# Minibinder design against a DUF2690 domain-containing protein from Pseudonocardiaceae

Target sequence: MGSRGIRIIGLSVAGVLSATLATATSATAEAGAPQGALASCYAQSCEGKWPDATGCAADAFTPRQNTSPEGIIVELRYSPTCRAAWGRIRSGIPGDRVRVHSSDGSNYAREITSGSDTFTQMVNDAGLLAWACVRAAITNTLTCTGSY

Starting binder: QSSLSPEMIQIIKRRLRRFLSVMRAREAAGGQQQQQQQEQRRQEELEREPGELTDEEKMRDAQEKLDLLERLA

The two are predicted to dock like this:
């Protein structure tokens, strides 16, 4: 006659300090903008300005992206605070060129001169549509995102 | 532009191979598979350069460049 006790091998992790669940924030190619920085432009006044210098990059996200046949990632970046958009590329080489467009006809481009990433000046995107394109070095292909 | 280092040559070769692989796969799948791409192709036309090669011509050119770079090995 023996009742077998259940051995609960609960290694006590019950004292786990619930350290803050920090959502990891991915660094962007536009890094250097302090978190929570006030934006210094809005909509039309962002036109032709840089997203890192204005603080617009701090709340930016990527509503549209695409991947070129060469493997270049082209992103349309958007700041809700600024209501402005810009283009970014990743996994590029020197000579690759990104261009952001606005439905109002304005556009800005930048070419990689070193490294694998770059981004453009902003277009106004308040009540407009924007998109970004990459022109690949060597093959001269053009790949665009959708509009946002 | 800058001189072509051995490392850059390998990067360019990989890019040409990837480009050809993707474009051949698109050709085999047919252009109608990506009908949502019609707006993106209109956007591409806004940036098209005078005398720019067609996709088929770009693929031939990429293969020729790849063949040349492989002979330099």
């Amino acid at each position: 006659m023996g009742s077998r006790g259940i051995r609960i091998i609960g290694l006590s992790v019950a004292g786990v300090l619930s350290a803050t669940l920090a959502t990891a924030t991915s660094a962007t190619a536009e890094a250097g903008a302090p978190q929570g920085a006030l934006a210094s432009c809005y909509a039309q006044s962002c036109e032709g300005k840089w997203p890192d210098a204005t603080g617009c990059a701090a709340d930016a996200f990527t509503p549209r992206q695409n991947t070129s046949p060469e493997g270049i990632i082209v992103e349309l970046r958007y700041s809700p605070t600024c209501r402005a958009a810009w283009g970014r590329i990743r996994s590029g080489i020197p000579g690759d060129r990104v261009r952001v467009h606005s439905s109002d006809g304005s556009n800005y481009a930048r070419e990689i001169t070193s490294g694998s990433d770059t981004f453009t000046q902003m277009v106004n995107d308040a009540g407009l549509l924007a998109w970004a394109c990459v022109r690949a070095a060597i093959t001269n292909t053009l790949t665009c995102t959708g509009s946002y | 532009q800058s001189s072509l280092s051995p490392e850059m040559i390998q990067i360019i070769k990989r890019r040409l191979r990837r480009f050809l692989s993707v474009m051949r796969a698109r050709e085999a799948a047919g252009g109608q598979q990506q009908q949502q791409q019609q707006e993106q192709r209109r956007q591409e036309e806004l940036e098209r350069e005078p005398g720019e090669l067609t996709d088929e011509e770009k693929m031939r050119d990429a293969q020729e460049k790849l063949d040349l770079l492989e002979r330099l090995a």

All structures and binding effects here are computed, and none has been measured.

## Step 1: M8N + F19D

M8N + F19D is predicted to perform far worse than the starting design, which remains the template. Both positions are in the binder's helix 1. M8 only grazes the target's P94, whereas F19 lies against P69, E70, T139 and T141. The variant has no reliable pose. Replacing an aromatic ring with a negative charge beside the target's E70 is the likelier cause.

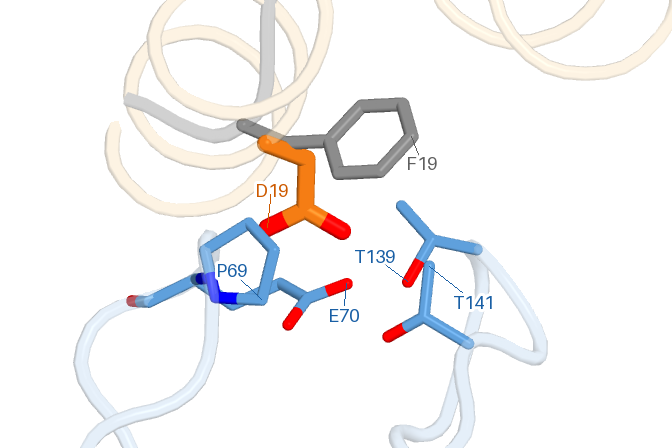
F19D overlaid on the template's pose near P69, E70, T139 and T141, with the old side chain gray, the new one orange and target residues blue. The close-ups each come from a single predicted structure, whose polar contacts are dashed; the text counts only contacts that most of the models share.

## Step 2: R15W + E47D

With R15W + E47D, the binder is expected to bind much less readily, and the template stays. R15, in helix 1, rests on the target's I72 and I93 and forms a salt bridge with D96. E47, in helix 2, pairs with the target's R99 and hydrogen-bonds to H101. The variant cannot be placed with confidence. Tryptophan may be too bulky, or aspartate too short to reach these partners.

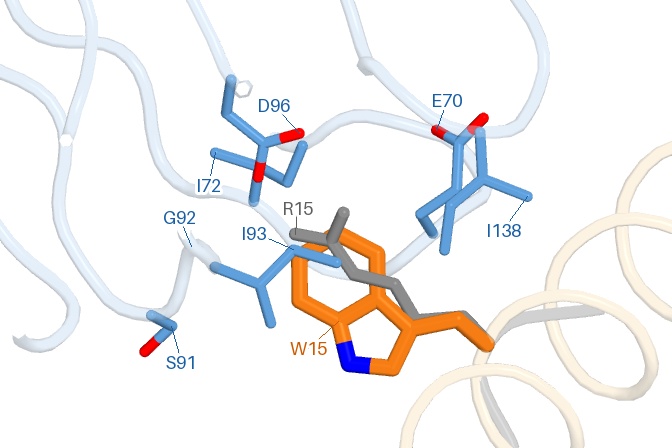
R15W among the target's E70, I72, I93, D96 and I138.

## Step 3: Q40G + K58Y

For Q40G + K58Y, predicted binding improves, and the variant becomes the template. In helix 3, K58 places a positive charge near the target's R135. Y58 removes that charge, keeps the hydrogen bond to the backbone of target N140, and packs against N140 and T141. In helix 2, glycine gives up most of Q40's contact with the target's T145. Less repulsion and a better-seated side chain at 58 plausibly explain the gain, though neither edit is tested alone.

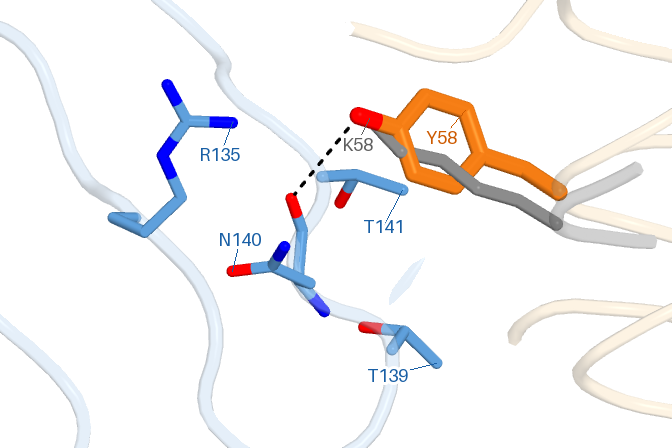
K58Y beside the target's R135, T139, N140 and T141.

## Step 4: Q43M + E47V

Benchmarked against the template, Q43M + E47V ranks higher for predicted binding and is carried forward. Both edits are in helix 2. M43 covers the same target residues as glutamine: W131, C144 and G146. V47 loses glutamate's hydrogen bond to the target's W131, but packs against that ring and H101. The partners hardly change, so the benefit may come from covering a largely nonpolar patch with nonpolar side chains.

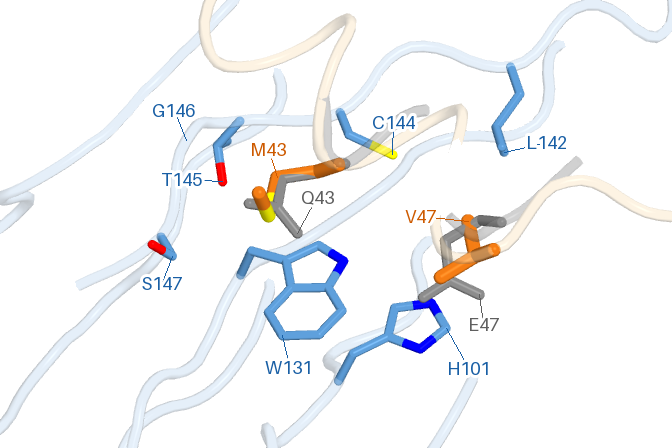
Q43M + E47V against the target's H101, W131, C144 and G146.

## Step 5: L16V + R18E + L46V

When L16V + R18E + L46V is introduced, the predicted complex is far weaker, so the edits are dropped. In the template, L16 touches the target's I138 and L46 touches W131. R18 hydrogen-bonds to the backbone of target P69 and lies along E70 and G71. No dependable pose emerges. Valine is shorter than leucine and less suited to helices, while E18 may repel the target's E70. Any of these could contribute.

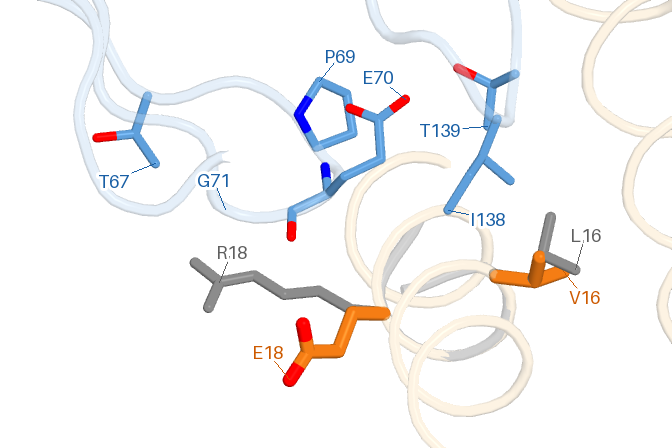
R18E and L16V overlaid on the template's pose near the target's P69, E70, G71 and I138.

## Step 6: R15Y + R26E

R15Y + R26E falls far short of the template in predicted binding and is not kept. R15 hydrogen-bonds to the backbone of target S91 and packs against G92, I93 and I138. Y15 finds many target partners, including hydrogen bonds to D96 and the A137 backbone, but the binder shifts and its M43 leaves the target's C144. Position 26 moves from the fringe of the target's T67 and P69 to I9. The ring may fit only at a cost to the wider interface, although the charge reversal could also be responsible.

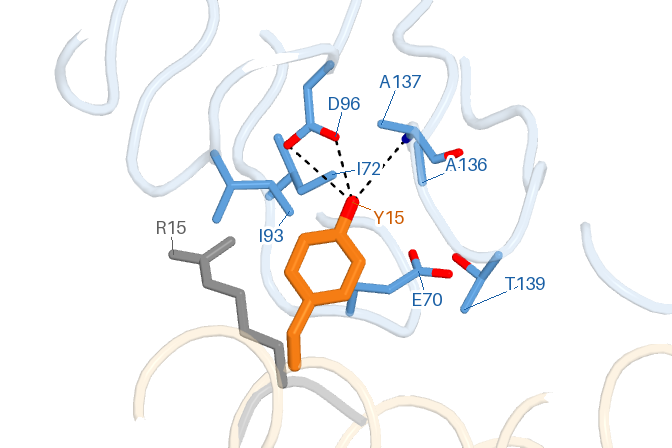
R15Y near the target's E70, I72, I93, D96 and A137, with the template overlaid on the variant's pose.

## Step 7: F19Y + V22W

With F19Y + V22W, the binder is expected to bind about as before, and the template is unchanged. Y19 keeps phenylalanine's target partners, P69, E70, T139 and T141. One helical turn away, W22 touches only the target's P69, as valine does. The extra hydroxyl and the larger side chain appear to be tolerated, but neither finds a new partner.

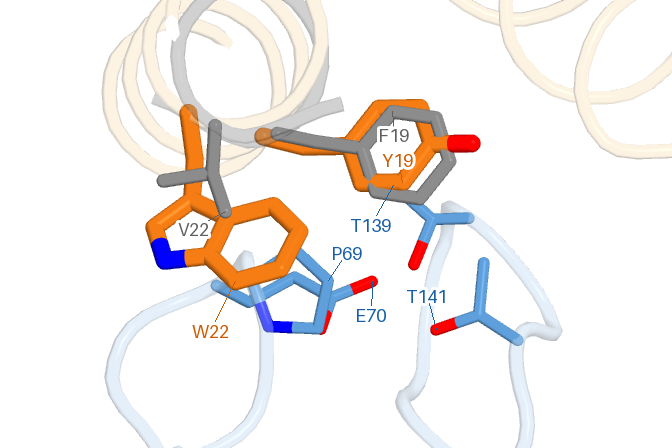
F19Y + V22W around the target's P69, E70, T139 and T141.

## Step 8: R15K + Q34S + K65Y

For R15K + Q34S + K65Y, computed binding improves, making this the new template. K15 keeps arginine's hydrogen bond to the backbone of target S91, adds one to the E70 backbone, and still lies against I93 and I138. In helix 3, Y65 packs against the target's I138, replacing lysine's hydrogen bond to that residue's backbone. Loop position 34 has no lasting target contact either way. The binder's F19 also gains a backbone hydrogen bond with the target's P69. The gain probably comes from 15, 65 or both.

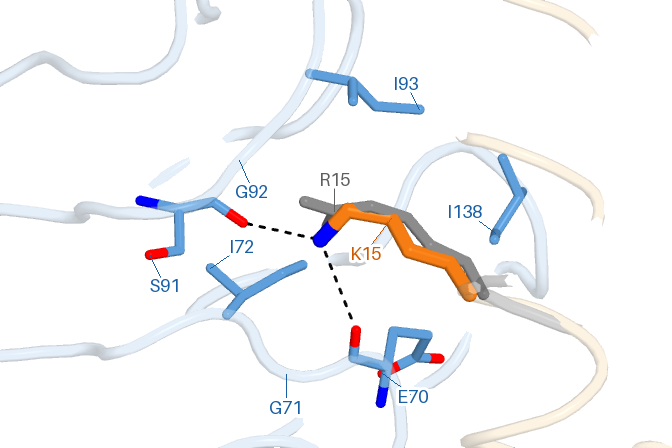
R15K among the target's E70, S91, G92, I93 and I138.

## Step 9: F19W + Q36M + M43I

Compared with the template, F19W + Q36M + M43I ranks far lower for predicted binding and is discarded. F19 sits between the target's P69–E70 loop and T139 and T141, M43 covers W131, C144 and G146, and Q36 only brushes Q65 and N66. The variant's placement is uncertain. Tryptophan may overfill a site that accepts phenylalanine or tyrosine, and branched isoleucine may lack methionine's reach.

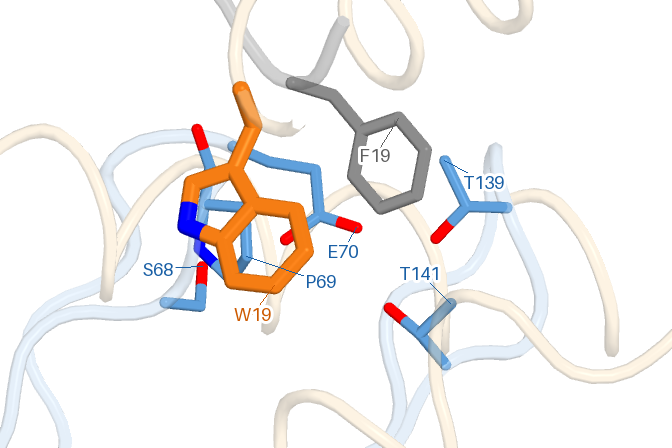
F19W overlaid on the template's pose near the target's P69, E70, T139 and T141.

## Step 10: E39D + E44D + L46K

Introducing E39D + E44D + L46K makes the modelled complex much weaker, and the template stands. In helix 2, E44 runs along the target's L142, T143 and C144 and hydrogen-bonds to the C144 backbone. L46 lies on the target's W131, while E39 is peripheral. None of the replacements holds a steady contact, the pose moves, and the binder's V47 leaves the target's H101 and W131. Shortening 44 and adding charge at 46 could each loosen this helix.

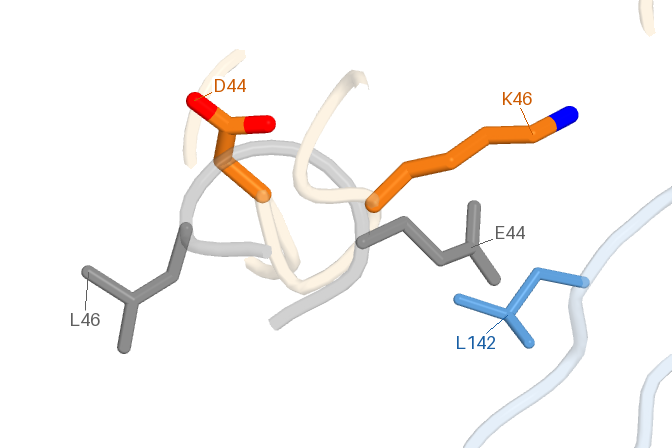
E44D and L46K with the target's L142, the template overlaid on the variant's pose.

## Step 11: K15R + Q38R + E56D

K15R + Q38R + E56D is predicted to perform much like the template, which is retained. R15 trades lysine's hydrogen bonds to the backbones of target E70 and S91 for a salt bridge with D96 and a hydrogen bond to the A137 backbone. Positions 38 and 56 have no stable target contact before or after. Either long, positive side chain seems to serve at 15, which suggests that K65Y matters to the gain in step 8.

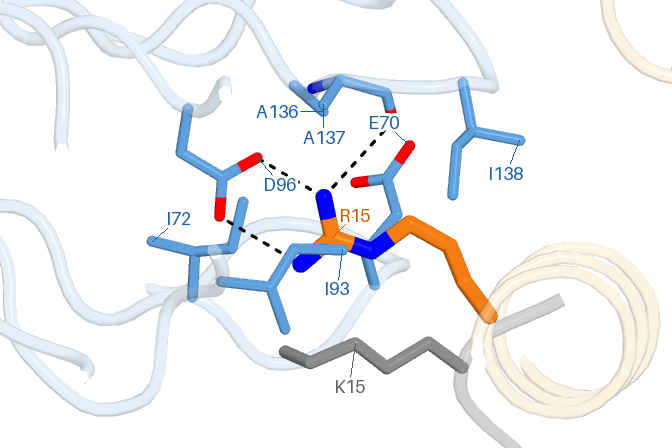
K15R among the target's E70, I72, I93, D96 and A137.

## Step 12: K15R + M43Q

With K15R + M43Q, the binder is expected to bind less readily, so neither edit is kept. R15 makes the same contacts as in step 11. Q43 still touches the target's W131 and G146 but loses C144. Since K15R appears roughly neutral in step 11, M43Q is the likelier cause, supporting a preference for nonpolar methionine here.

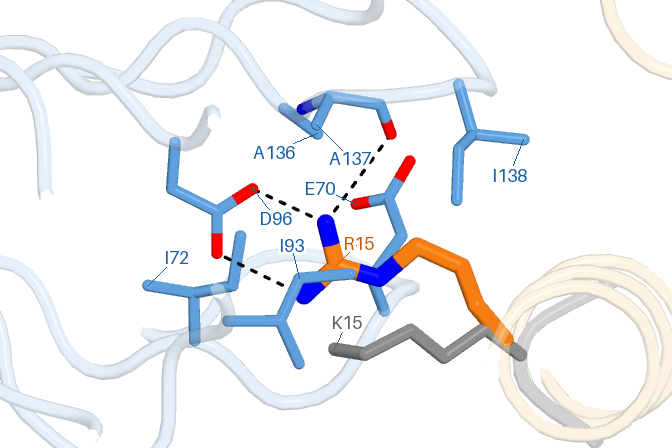
K15R near the target's E70, I72, I93, D96 and A137, with the template overlaid on the variant's pose.

## Step 13: E44M + L46M + E49R

For E44M + L46M + E49R, predicted binding deteriorates sharply, and the template stays. No trustworthy pose is found. Methionine at 44 cannot make glutamate's hydrogen bond to the backbone of target C144, and at 46 it may fit the target's W131 less well than leucine. Loop residue E49 only skims the target's R135, but arginine there would bring like charges together. These effects cannot be separated.

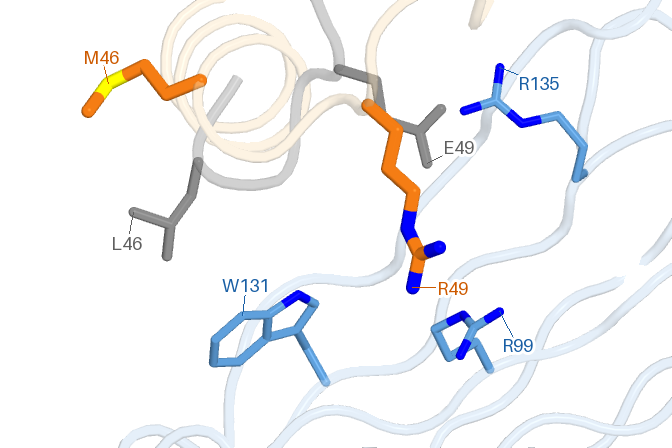
E49R and L46M overlaid on the template's pose near the target's R99, W131 and R135.

## Step 14: L16G + M23L + Y65F

Set against the template, L16G + M23L + Y65F ranks lower for predicted binding and is not adopted. G16 loses leucine's contact with the target's I138, whereas L23 stays on P69 and F65 stays on I138. The binder's K15 also loses its hydrogen bond to the backbone of target E70. L16G is the main suspect, since glycine removes a hydrophobic contact and tends to destabilize helices.

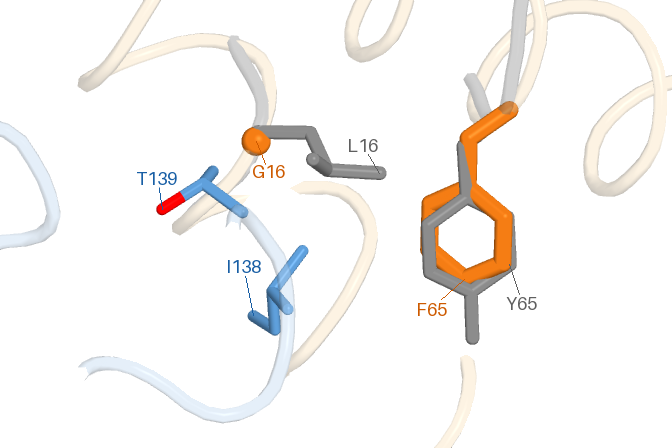
Y65F and L16G beside the target's I138 and T139.

## Step 15: I11V + Y65F

When I11V + Y65F is introduced, the predicted complex is about as tight as before, and the template is kept. In helix 1, either residue at 11 only grazes the target's I93. F65 touches the target's I138 more lightly than tyrosine does. The hydroxyl at 65 therefore seems dispensable, which points to the other edits for the loss in step 14.

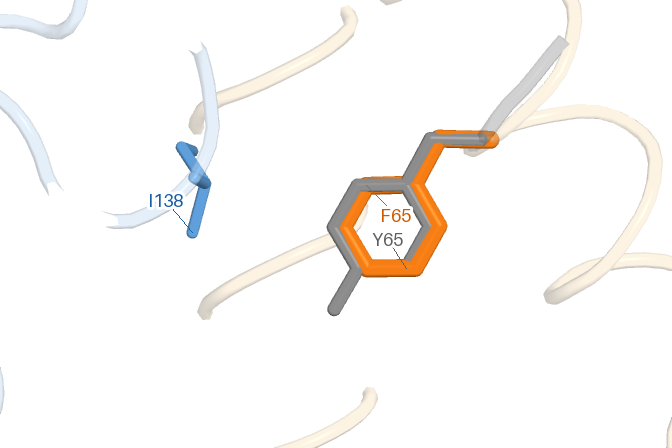
Y65F beside the target's I138.

## Step 16: R26P + E39P

R26P + E39P is predicted to perform far worse than the template and is dropped. R26 has only glancing contact with the target's T67 and P69, as does E39 with R64, T145 and G146. Neither proline keeps these contacts. The binder shifts, pulling M43 off the target's C144 and G146, and E44 off T143. Proline lacks a backbone NH, so it probably distorts the helices that position more important residues.

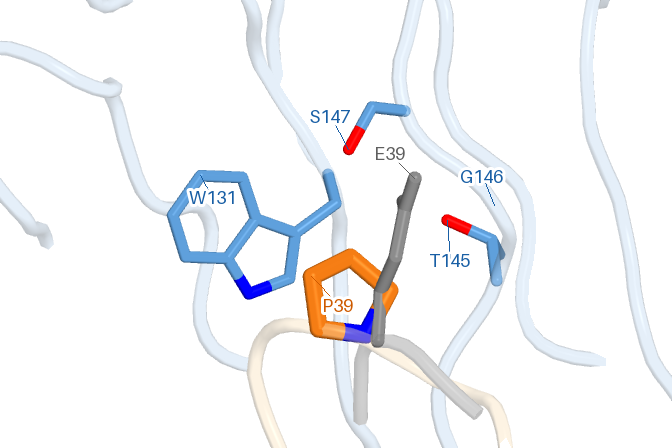
E39P near the target's W131, T145, G146 and S147, with the template overlaid on the variant's pose.

## Final design

The best design is the template from step 8, carrying R15K + Q34S + Q40G + M43M's predecessor replaced as Q43M + E47V + K58Y + K65Y. Its predicted binding is far better than the starting design's, and its interface is modelled with confidence.

Final sequence: QSSLSPEMIQIIKRKLRRFLSVMRAREAAGGQQSQQQQEGRRMEELVREPGELTDEEYMRDAQEYLDLLERLA

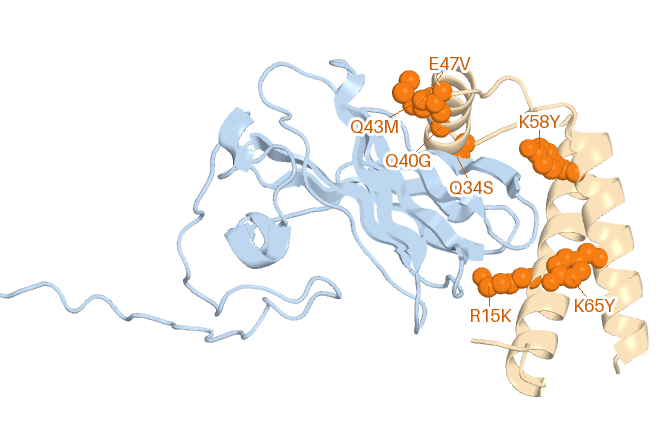
The whole final complex, with the target pale blue, the binder pale orange and side chains that differ from the start as orange spheres.

## What the predictions favor

On helix 1, the predictions favor lysine or arginine at 15, near the target's E70 and I93, and phenylalanine or tyrosine at 19, against P69 and T141. The binder's I12 and L16 give hydrophobic cover to the target's I138, while R18, V22 and M23 line the P69 loop.

On helix 2, they favor nonpolar M43, L46 and V47 around the target's W131, with E44 reaching the backbone of target C144. In the following loop, E52 pairs with the target's R135. On helix 3, they favor tyrosine at 58 against the target's N140 and T141, and tyrosine or phenylalanine at 65 beside I138.

The changes to avoid are inferred from combined edits, so each is tentative. They include aromatic rings at 15, smaller residues at 16, aspartate or tryptophan at 19, glutamine or isoleucine at 43, and replacement of E44 or L46. The predictions also discourage negative charge beside the target's E70, positive charge beside its R135, and proline within the binder's helices.